Side-chain replacements in a minibinder against the bacterial S23 ribosomal protein

Target sequence: MTEVNLGINSFRDLKVWQNGLIIAHEIYLLTKKLPREEVFGLSSQMRRAAVSVPSNIAEGRSRGSRKDFSQFLHIAIGSLSELETQLLLLEMIYPEIKVGDIMKMINEEQKMLAGLLRSMKNPVSPKTQIPASP

Starting binder sequence: MSLEEIIKFFLDKQFKVASSSKGDLKKKKKYKKSDGDPDNKFNQLMSLFDDDDFDSKGEKKFRKRVIDMYNFLKSILKKLKK

Here is the predicted structure of the unmutated complex.
């Protein structure tokens, strides 16, 4: 058995979780370019924010209620905005480090998470019209 | 972008996240009317967290991260203005 628990692992199918993990990996690679004095500063903070994205998506999915999932998705979106801010700061302090590609990835993830949140507020699937009585 | 503009960008983004499910129009109008001063924006955001409705585990984690990041950005701003 390659899975730990089938019900707990359902978040692995979510595109937002998969992309969150990719973003975290890219942040780790990007922060390796920062000088050593940032190890406990900007590097540490960016890596913490990046890991928070897939971690909170997974935790919210595993709790099994739409309310809990929605709250943890809000945390993930907040962490992406924190990353946006940290990338703007990084670009200001270290302009030689290019952040455009990872910023685009973050913005796309924000859009997907916002869409997922909207779908949870309106859970009714598209359906046929109920005919009006004469 | 200046560091003050980055701080305001951060606060605006976090306010949008924190207020998106609340629907409190008065707090949204008050936040938009706040000056460009980051401290005023931060105080308005903190008022959302002081609401009795804001005490789930996930909301406490979000609040702590916002406070920590704001303090970090303010510390950098102080160093740059030396």
């Amino acid at each position: 058995m390659t899975e730990v628990n089938l019900g707990i692992n359902s978040f692995r199918d979510l595109k937002v979780w998969q992309n969150g993990l990719i973003i975290a990996h890219e942040i780790y690679l990007l922060t390796k370019k920062l000088p050593r004095e940032e190890v406990f500063g900007l590097s540490s903070q960016m890596r913490r924010a990046a890991v928070s994205v897939p971690s909170n998506i997974a935790e919210g999915r595993s709790r099994g209620s739409r309310k809990d999932f929605s709250q943890f998705l809000h945390i993930a979106i907040g962490s992406l905005s924190e990353l946006e801010t940290q990338l703007l700061l990084l670009e200001m302090i270290y302009p030689e480090i290019k952040v455009g590609d990872i910023m685009k990835m973050i913005n796309e993830e924000q859009k997907m998470l916002a869409g997922l949140l909207r779908s949870m507020k309106n859970p009714v699937s598209p359906k046929t019209q109920i005919p009006a009585s004469p | 972008m200046s560091l003050e503009e980055i701080i305001k960008f951060f606060l605006d983004k976090q306010f949008k996240v924190a207020s998106s499910s609340k629907g409190d129009l008065k707090k949204k109008k008050k936040y938009k009317k706040s000056d460009g001063d980051p401290d005023n924006k931060f105080n308005q955001l903190m008022s959302l967290f002081d609401d009795d409705d804001f005490d789930s585990k996930g909301e406490k984690k979000f609040r702590k991260r916002v406070i920590d990041m704001y303090n970090f950005l303010k510390s950098i701003l102080k160093k740059l203005k030396k």

All structures and outcomes here are computational predictions, untested by experiment.

Trial 1 makes Val17Thr/Ser56Gly in the binder. Val17, on helix 1, rests against target His74, Ile77 and Gly78, while Ser56, in a loop, hydrogen-bonds to target Gln71. The pair is predicted to be severely damaging, and no reliable binding pose emerges. A hydroxyl in a packed site and the loss of a hydrogen-bonding side chain could each contribute.

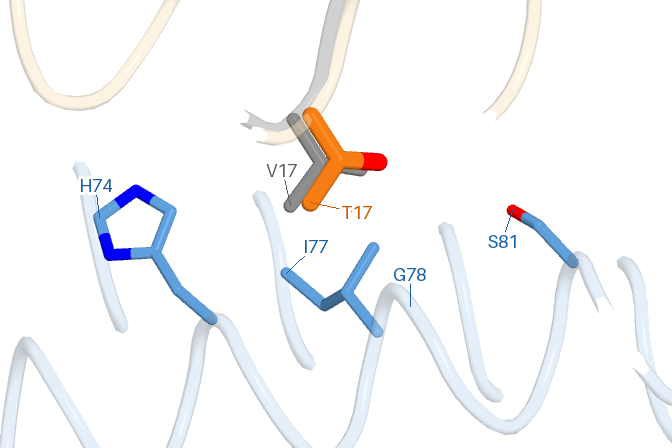
Val17Thr overlaid on the parent's pose near target His74, Ile77 and Gly78, with the old side chain gray, the new one orange and target residues blue. Throughout, dashed lines are the polar contacts of just the one model drawn; some don't hold up in repeat predictions, and the text doesn't count them.

Trial 2 introduces Glu59Asn/Leu73Arg on binder helix 4. Glu59 grazes target Gln71, and Leu73 lies just within reach of target Thr85 and Leu89. The variant comes out far behind in the prediction, with its placement uncertain. Arginine may be ill suited to this largely nonpolar patch, although its effect is not isolated.

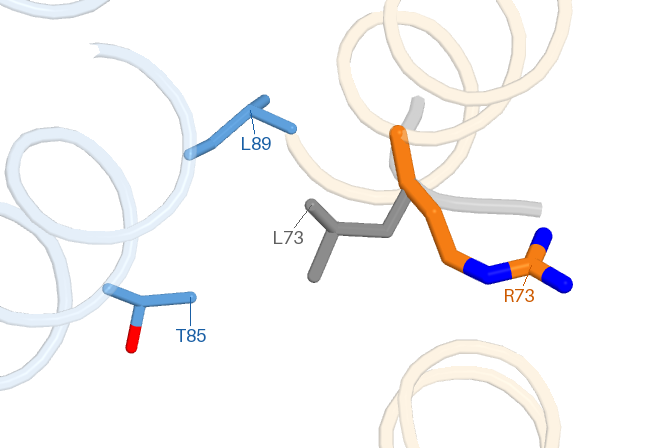
Leu73Arg overlaid on the parent's pose beside target Thr85 and Leu89.

Trial 3 tests Val17Thr alone, at the binder's contact with target His74, Ile77 and Gly78. The predicted effect is strongly negative, again without a dependable pose. Exchanging one methyl for a hydroxyl thus suffices to unsettle the starting design, which may have little nonpolar contact to spare.

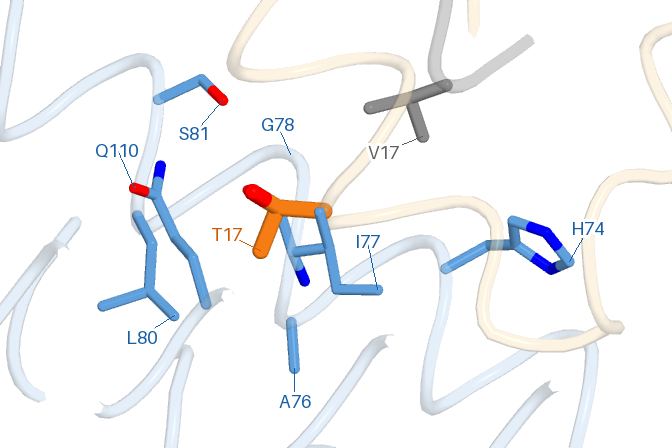
Val17Thr overlaid on the parent's pose among target His74, Ile77, Gly78 and Ser81.

Trial 4 combines Phe10Glu/Met69Phe. Both original binder residues lean on target Glu82 and Thr85, and Met69 also reaches target Gln86. The combination is predicted to be highly damaging and cannot be placed with confidence. Trading an aromatic ring for a carboxylate beside target Glu82 plausibly costs packing and adds repulsion, but the other replacement may share responsibility.

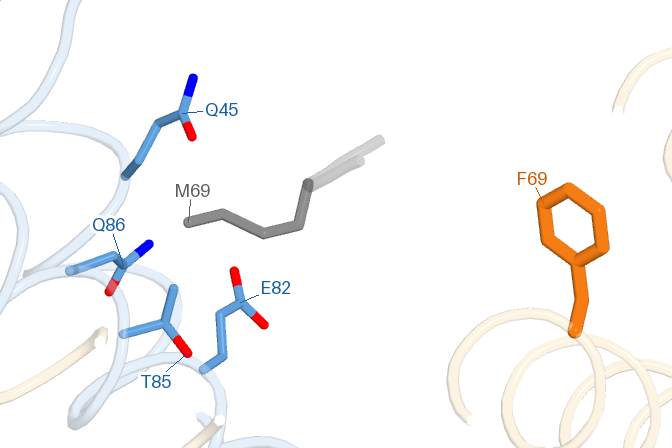
Met69Phe overlaid on the parent's pose near target Glu82, Thr85 and Gln86.

In trial 5, Lys13Asn/Glu59Asp shortens two binder side chains. Lys13 lies against target Ser81 and forms a salt bridge with target Glu84, whereas Glu59 only brushes target Gln71. The prediction puts this variant far behind, with no settled pose. Asparagine lacks the charge and reach of lysine, so loss of the salt bridge is a reasonable suspect.

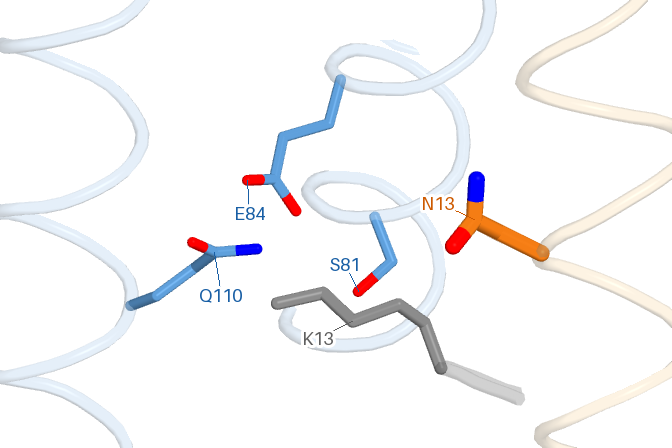
Lys13Asn overlaid on the parent's pose beside target Ser81 and Glu84.

Trial 6 makes Gln14Leu/Met69Lys. Binder Gln14 packs against target Gly78 and hydrogen-bonds to its backbone, and binder Met69 covers target Glu82, Thr85 and Gln86. The predicted effect is large and negative, leaving the binding geometry unresolved. Leucine cannot supply the hydrogen bond, and lysine may be costly to bury even near a glutamate.

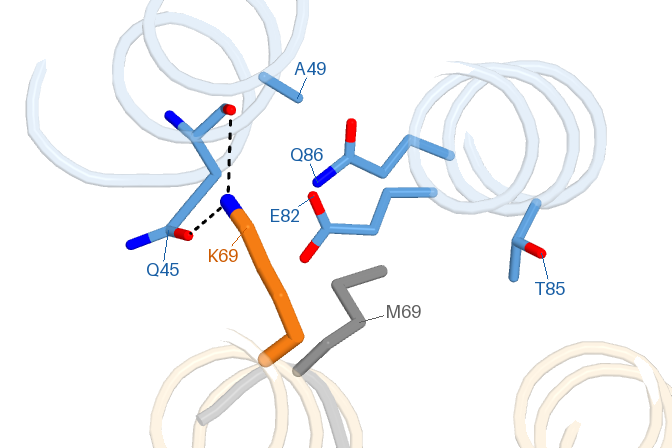
Met69Lys with target Gln45, Glu82, Thr85 and Gln86.

Trial 7 applies Gln14Ser/Val17His to the two binder residues that meet target Gly78, Val17 also touching target His74 and Ile77. This is predicted to be damaging, though less drastically, and the pose is again unreliable. Serine may be too short to reach the target backbone, and histidine may crowd the space that valine fills.

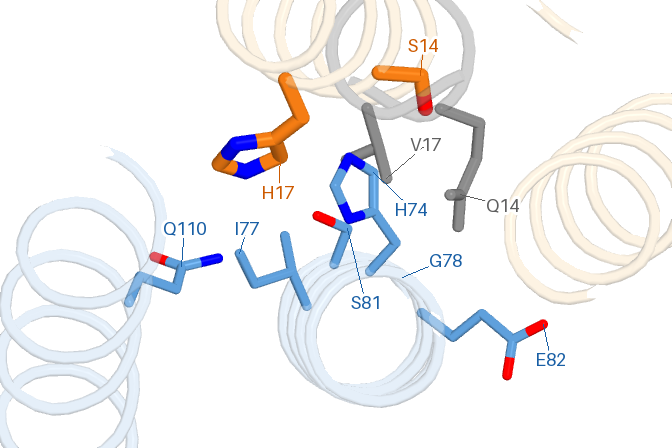
Gln14Ser/Val17His near target His74, Ile77 and Gly78.

Trial 8 enlarges two nonpolar binder residues through Val17Ile/Met69Phe. The first faces target His74, Ile77 and Gly78, the second target Glu82, Thr85 and Gln86. The variant comes out behind in the prediction. Phe69 keeps the same partners, while Ile17 loses target Gly78. The added bulk may prevent close approach, but neither replacement is tested separately.

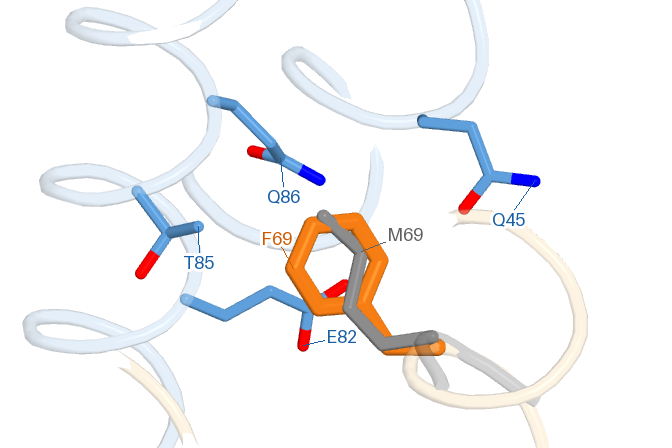
Met69Phe among target Glu82, Thr85 and Gln86.

Trial 9 is Arg65Trp, on binder helix 4. The arginine forms a salt bridge with target Glu82 but also sits near the like charge of target Arg48. Replacing it is predicted to be very damaging, and no trustworthy pose remains. Relief of repulsion apparently fails to offset losing the ion pair and putting a rigid ring in a polar site.

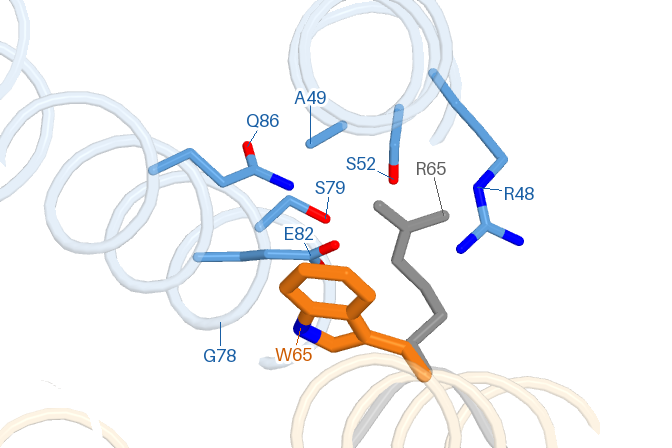
Arg65Trp overlaid on the parent's pose near target Arg48, Ser79 and Glu82.

Trial 10 pairs Gly58Ala/Met69Gln on the same helix. Binder Gly58 scarcely reaches target Ile75, and binder Met69 contacts target Glu82, Thr85 and Gln86. The variant comes out far ahead in the prediction and becomes the parent sequence. Ala58 nestles against target Gln71, Phe72 and Ile75, while Gln69 gives up target Thr85 but gains a hydrogen bond to target Gln86. Elsewhere, binder Lys61 now packs against target Ile75, binder Arg65 hydrogen-bonds to target Ser79, and binder Phe72 reaches target Gly41. Alanine probably fills a small gap and steadies the helix, and glutamine suits its polar neighbours, but the credit cannot be divided.

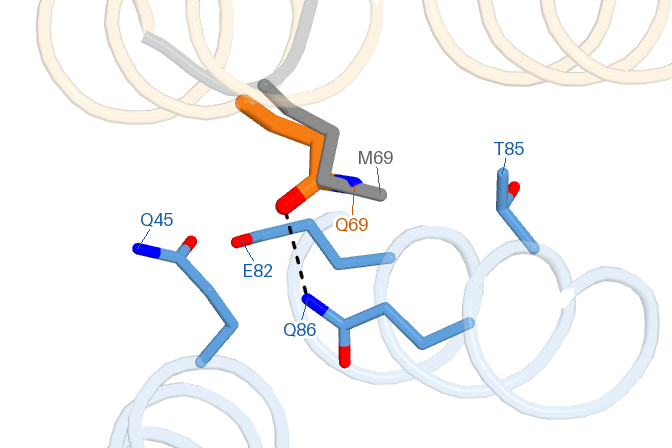
Met69Gln with target Glu82, Thr85 and Gln86.

Trial 11 makes Ser21Met on binder helix 1, where serine touches target His74 and shares a backbone hydrogen bond with it. The replacement is predicted to be advantageous and is carried into the parent sequence. Met21 lies across target Gln71 and His74, and the backbone hydrogen bond shifts to Gln71. The longer, flexible side chain seems to cover more surface, although binder Val17 loses contact with target Ile77.

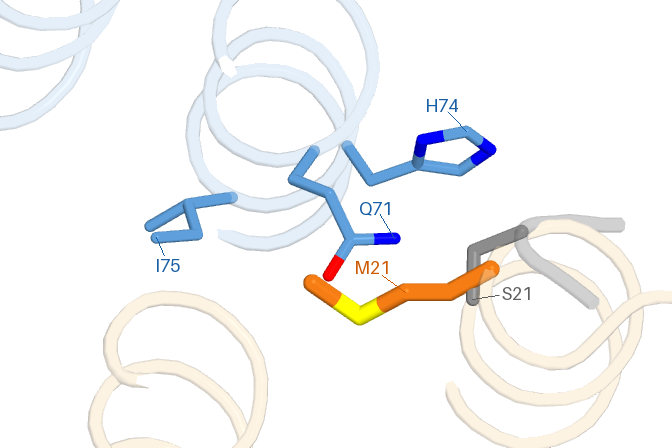
Ser21Met beside target Gln71, His74 and Ile75.

Trial 12 returns to Val17Thr, with the binder's valine now resting only on target His74. The replacement is predicted to be tolerated, without a gain, and is not retained. Thr17 contacts target His74 and Ile77, and binder Ile76 settles against target Leu89. The contrast with trial 3 suggests that the intervening replacements have made the interface less dependent on this valine.

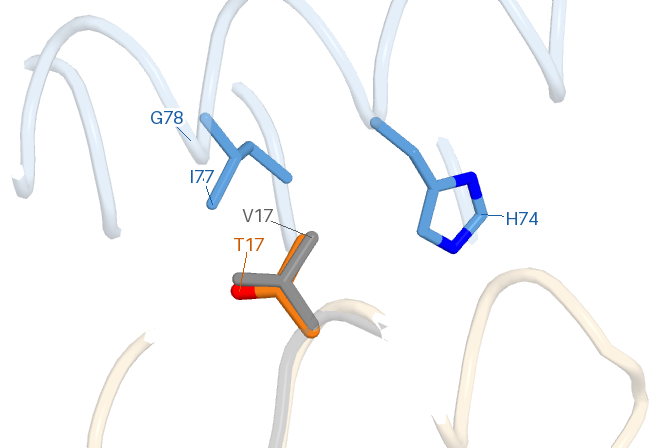
Val17Thr with target His74, Ile77 and Gly78.

Trial 13 introduces Ile6Tyr/Phe9Met early in binder helix 1. Both original residues press on target Leu88, and Phe9 also meets target Glu84. The predicted effect is strongly negative. Tyr6 reaches target Leu88 and Met92, but Met9 keeps only a glancing contact with Leu88. Binder Gln14 and Leu73 also lose their packing against target Gly78 and Thr85, respectively. Losing the broad phenylalanine ring, or wedging in tyrosine, may shift the binder.

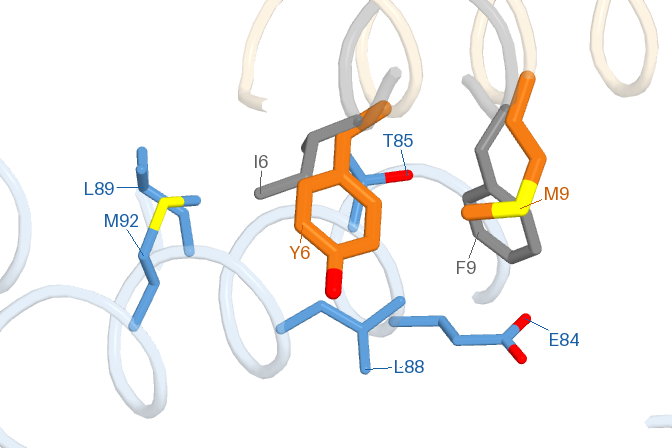
Ile6Tyr/Phe9Met near target Glu84, Leu88 and Met92.

Trial 14 tests Ser34Ala/Met46Leu, in a binder loop and helix 3, where neither residue has a consistent target partner. The variant comes out level in the prediction, and the parent sequence stands. Both positions stay out of contact, which probably explains the indifference, though binder Phe62 loses its packing against target Ile75.

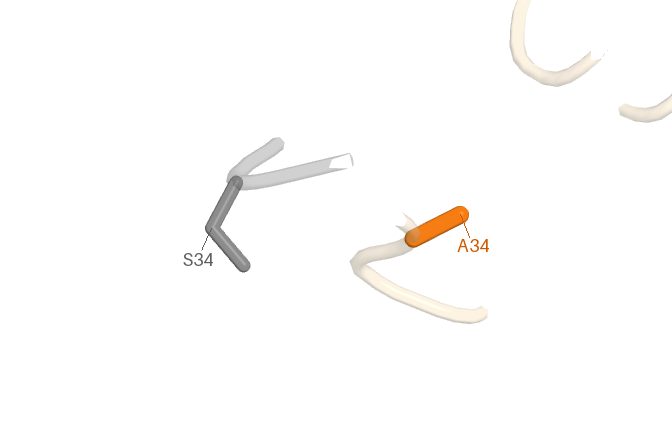
Ser34Ala, with the earlier binder overlaid on the new pose and no target residue close enough to draw.

Trial 15 makes Lys57Glu/Arg63Ala on binder helix 4. Lys57 sits near the positive charge of target Arg63, while the binder's own Arg63 has no lasting target contact. The predicted effect is neutral, and the pair is not kept. Glu57 forms a salt bridge with target Arg63, and Ala63 remains out of contact. An exposed ion pair may offer little once competition from water is allowed for.

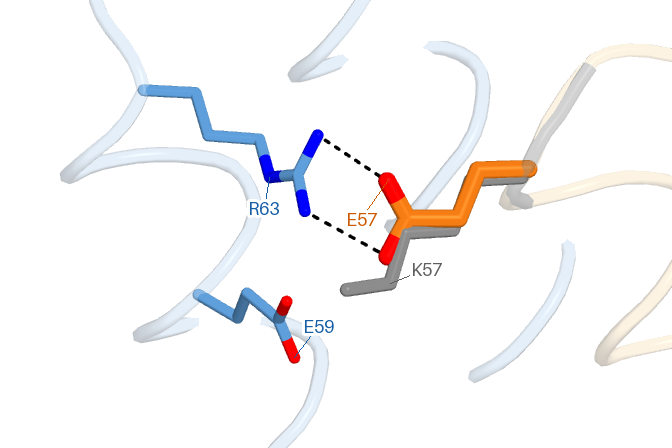
Lys57Glu beside target Glu59 and Arg63.

Trial 16 combines Leu3Met/Ile76Val. Binder Leu3 rests on target Met92, and binder Ile76 only skims target Leu89. These replacements are predicted to be tolerated but bring no advantage, so the parent sequence is unchanged. Met3 and Val76 both pack against target Leu89, and binder Ile6 picks up target Met92. The nonpolar contacts appear to be redistributed with little net effect.

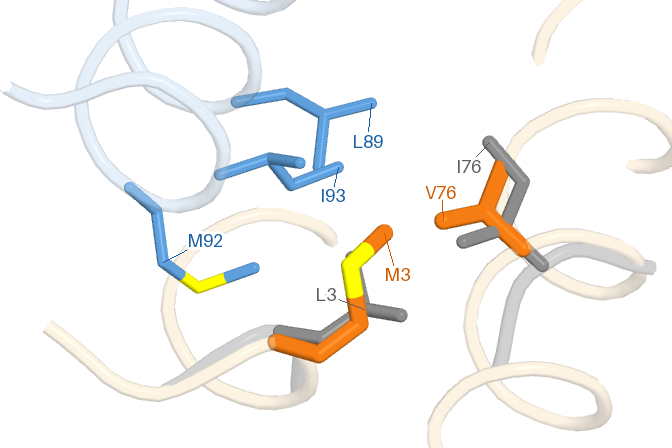
Leu3Met/Ile76Val near target Leu89, Met92 and Ile93.

Trial 17 tests Leu3Met/Gln44Val, changing the binder's contact with target Met92 together with a helix 3 residue that has no regular target partner. The variant comes out ahead in the prediction and becomes the parent sequence. Met3 again moves to target Leu89 and binder Ile6 gains target Met92, while Val44 stays off the interface. Binder Phe9 adds target Thr85, and binder Glu59 hydrogen-bonds to target Gln71. Since Leu3Met gave no net gain in trial 16, the benefit may depend on keeping binder Ile76 or on an indirect effect of Val44; the contacts do not settle this.

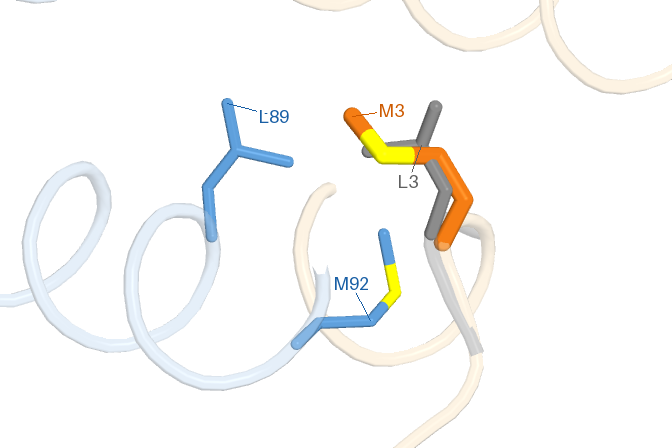
Leu3Met with target Leu89 and Met92.

Trial 18 examines Lys57Glu alone. The binder's lysine now forms a salt bridge with target Glu59 while remaining close to target Arg63. The prediction shows no appreciable change, and the replacement is not adopted. Glu57 pairs with target Arg63 but approaches the like charge of target Glu59, so reversal seems to exchange one attraction and one repulsion for another of each.

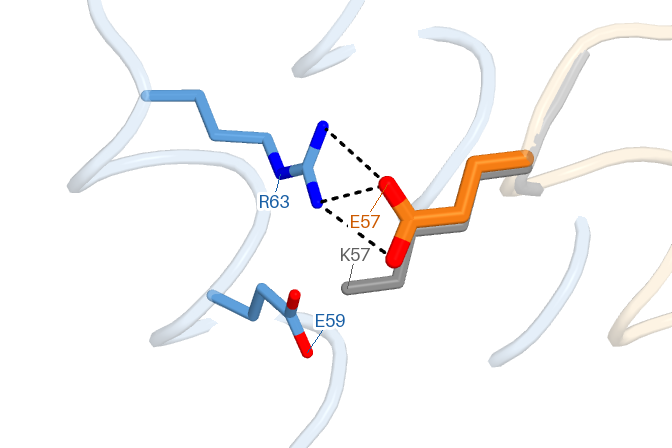
Lys57Glu with target Glu59 and Arg63.

The best design is that of trial 17, carrying Leu3Met/Ser21Met/Gln44Val/Gly58Ala/Met69Gln. It comes out far ahead of the starting sequence in the prediction, with a confidently modelled interface.

Final binder sequence: MSMEEIIKFFLDKQFKVASSMKGDLKKKKKYKKSDGDPDNKFNVLMSLFDDDDFDSKAEKKFRKRVIDQYNFLKSILKKLKK

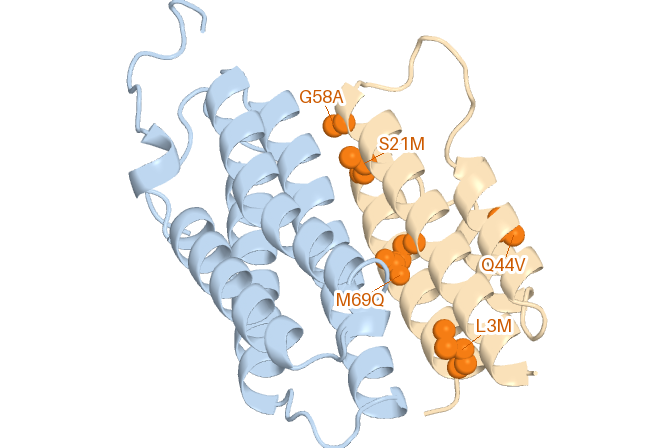
The final complex, with the target pale blue, the binder pale orange and side chains that differ from the start shown as orange spheres.

The predictions favor a binder whose helices 1 and 4 carry the interface, matching nonpolar and polar stretches of the target in turn. Target Thr85, Leu88, Leu89 and Met92 take hydrophobic side chains from binder positions 3, 6, 9, 10, 73 and 76, with the aromatic rings at 9 and 10 retained, while binder Phe72 covers target Leu42 and Gln45. Around target Gln71, His74 and Ile75, the preferred design has a small alanine at binder position 58, a flexible methionine at 21 and a compact residue at 17, where threonine is tolerated only in the improved background.

The polar stretch favors long side chains with specific partners: binder Lys13 with target Glu84, binder Gln14 with the backbone of target Gly78, binder Arg65 with target Ser79 and Glu82, and binder Gln69 with target Gln86. Reversing the charge at binder position 57 brings no predicted benefit. The predictions argue against tryptophan at binder position 65 and, on the weaker evidence of paired replacements, against shortening 13 or 14, placing a charge at 10, 69 or 73, and adding bulk at 6, 17 or 69.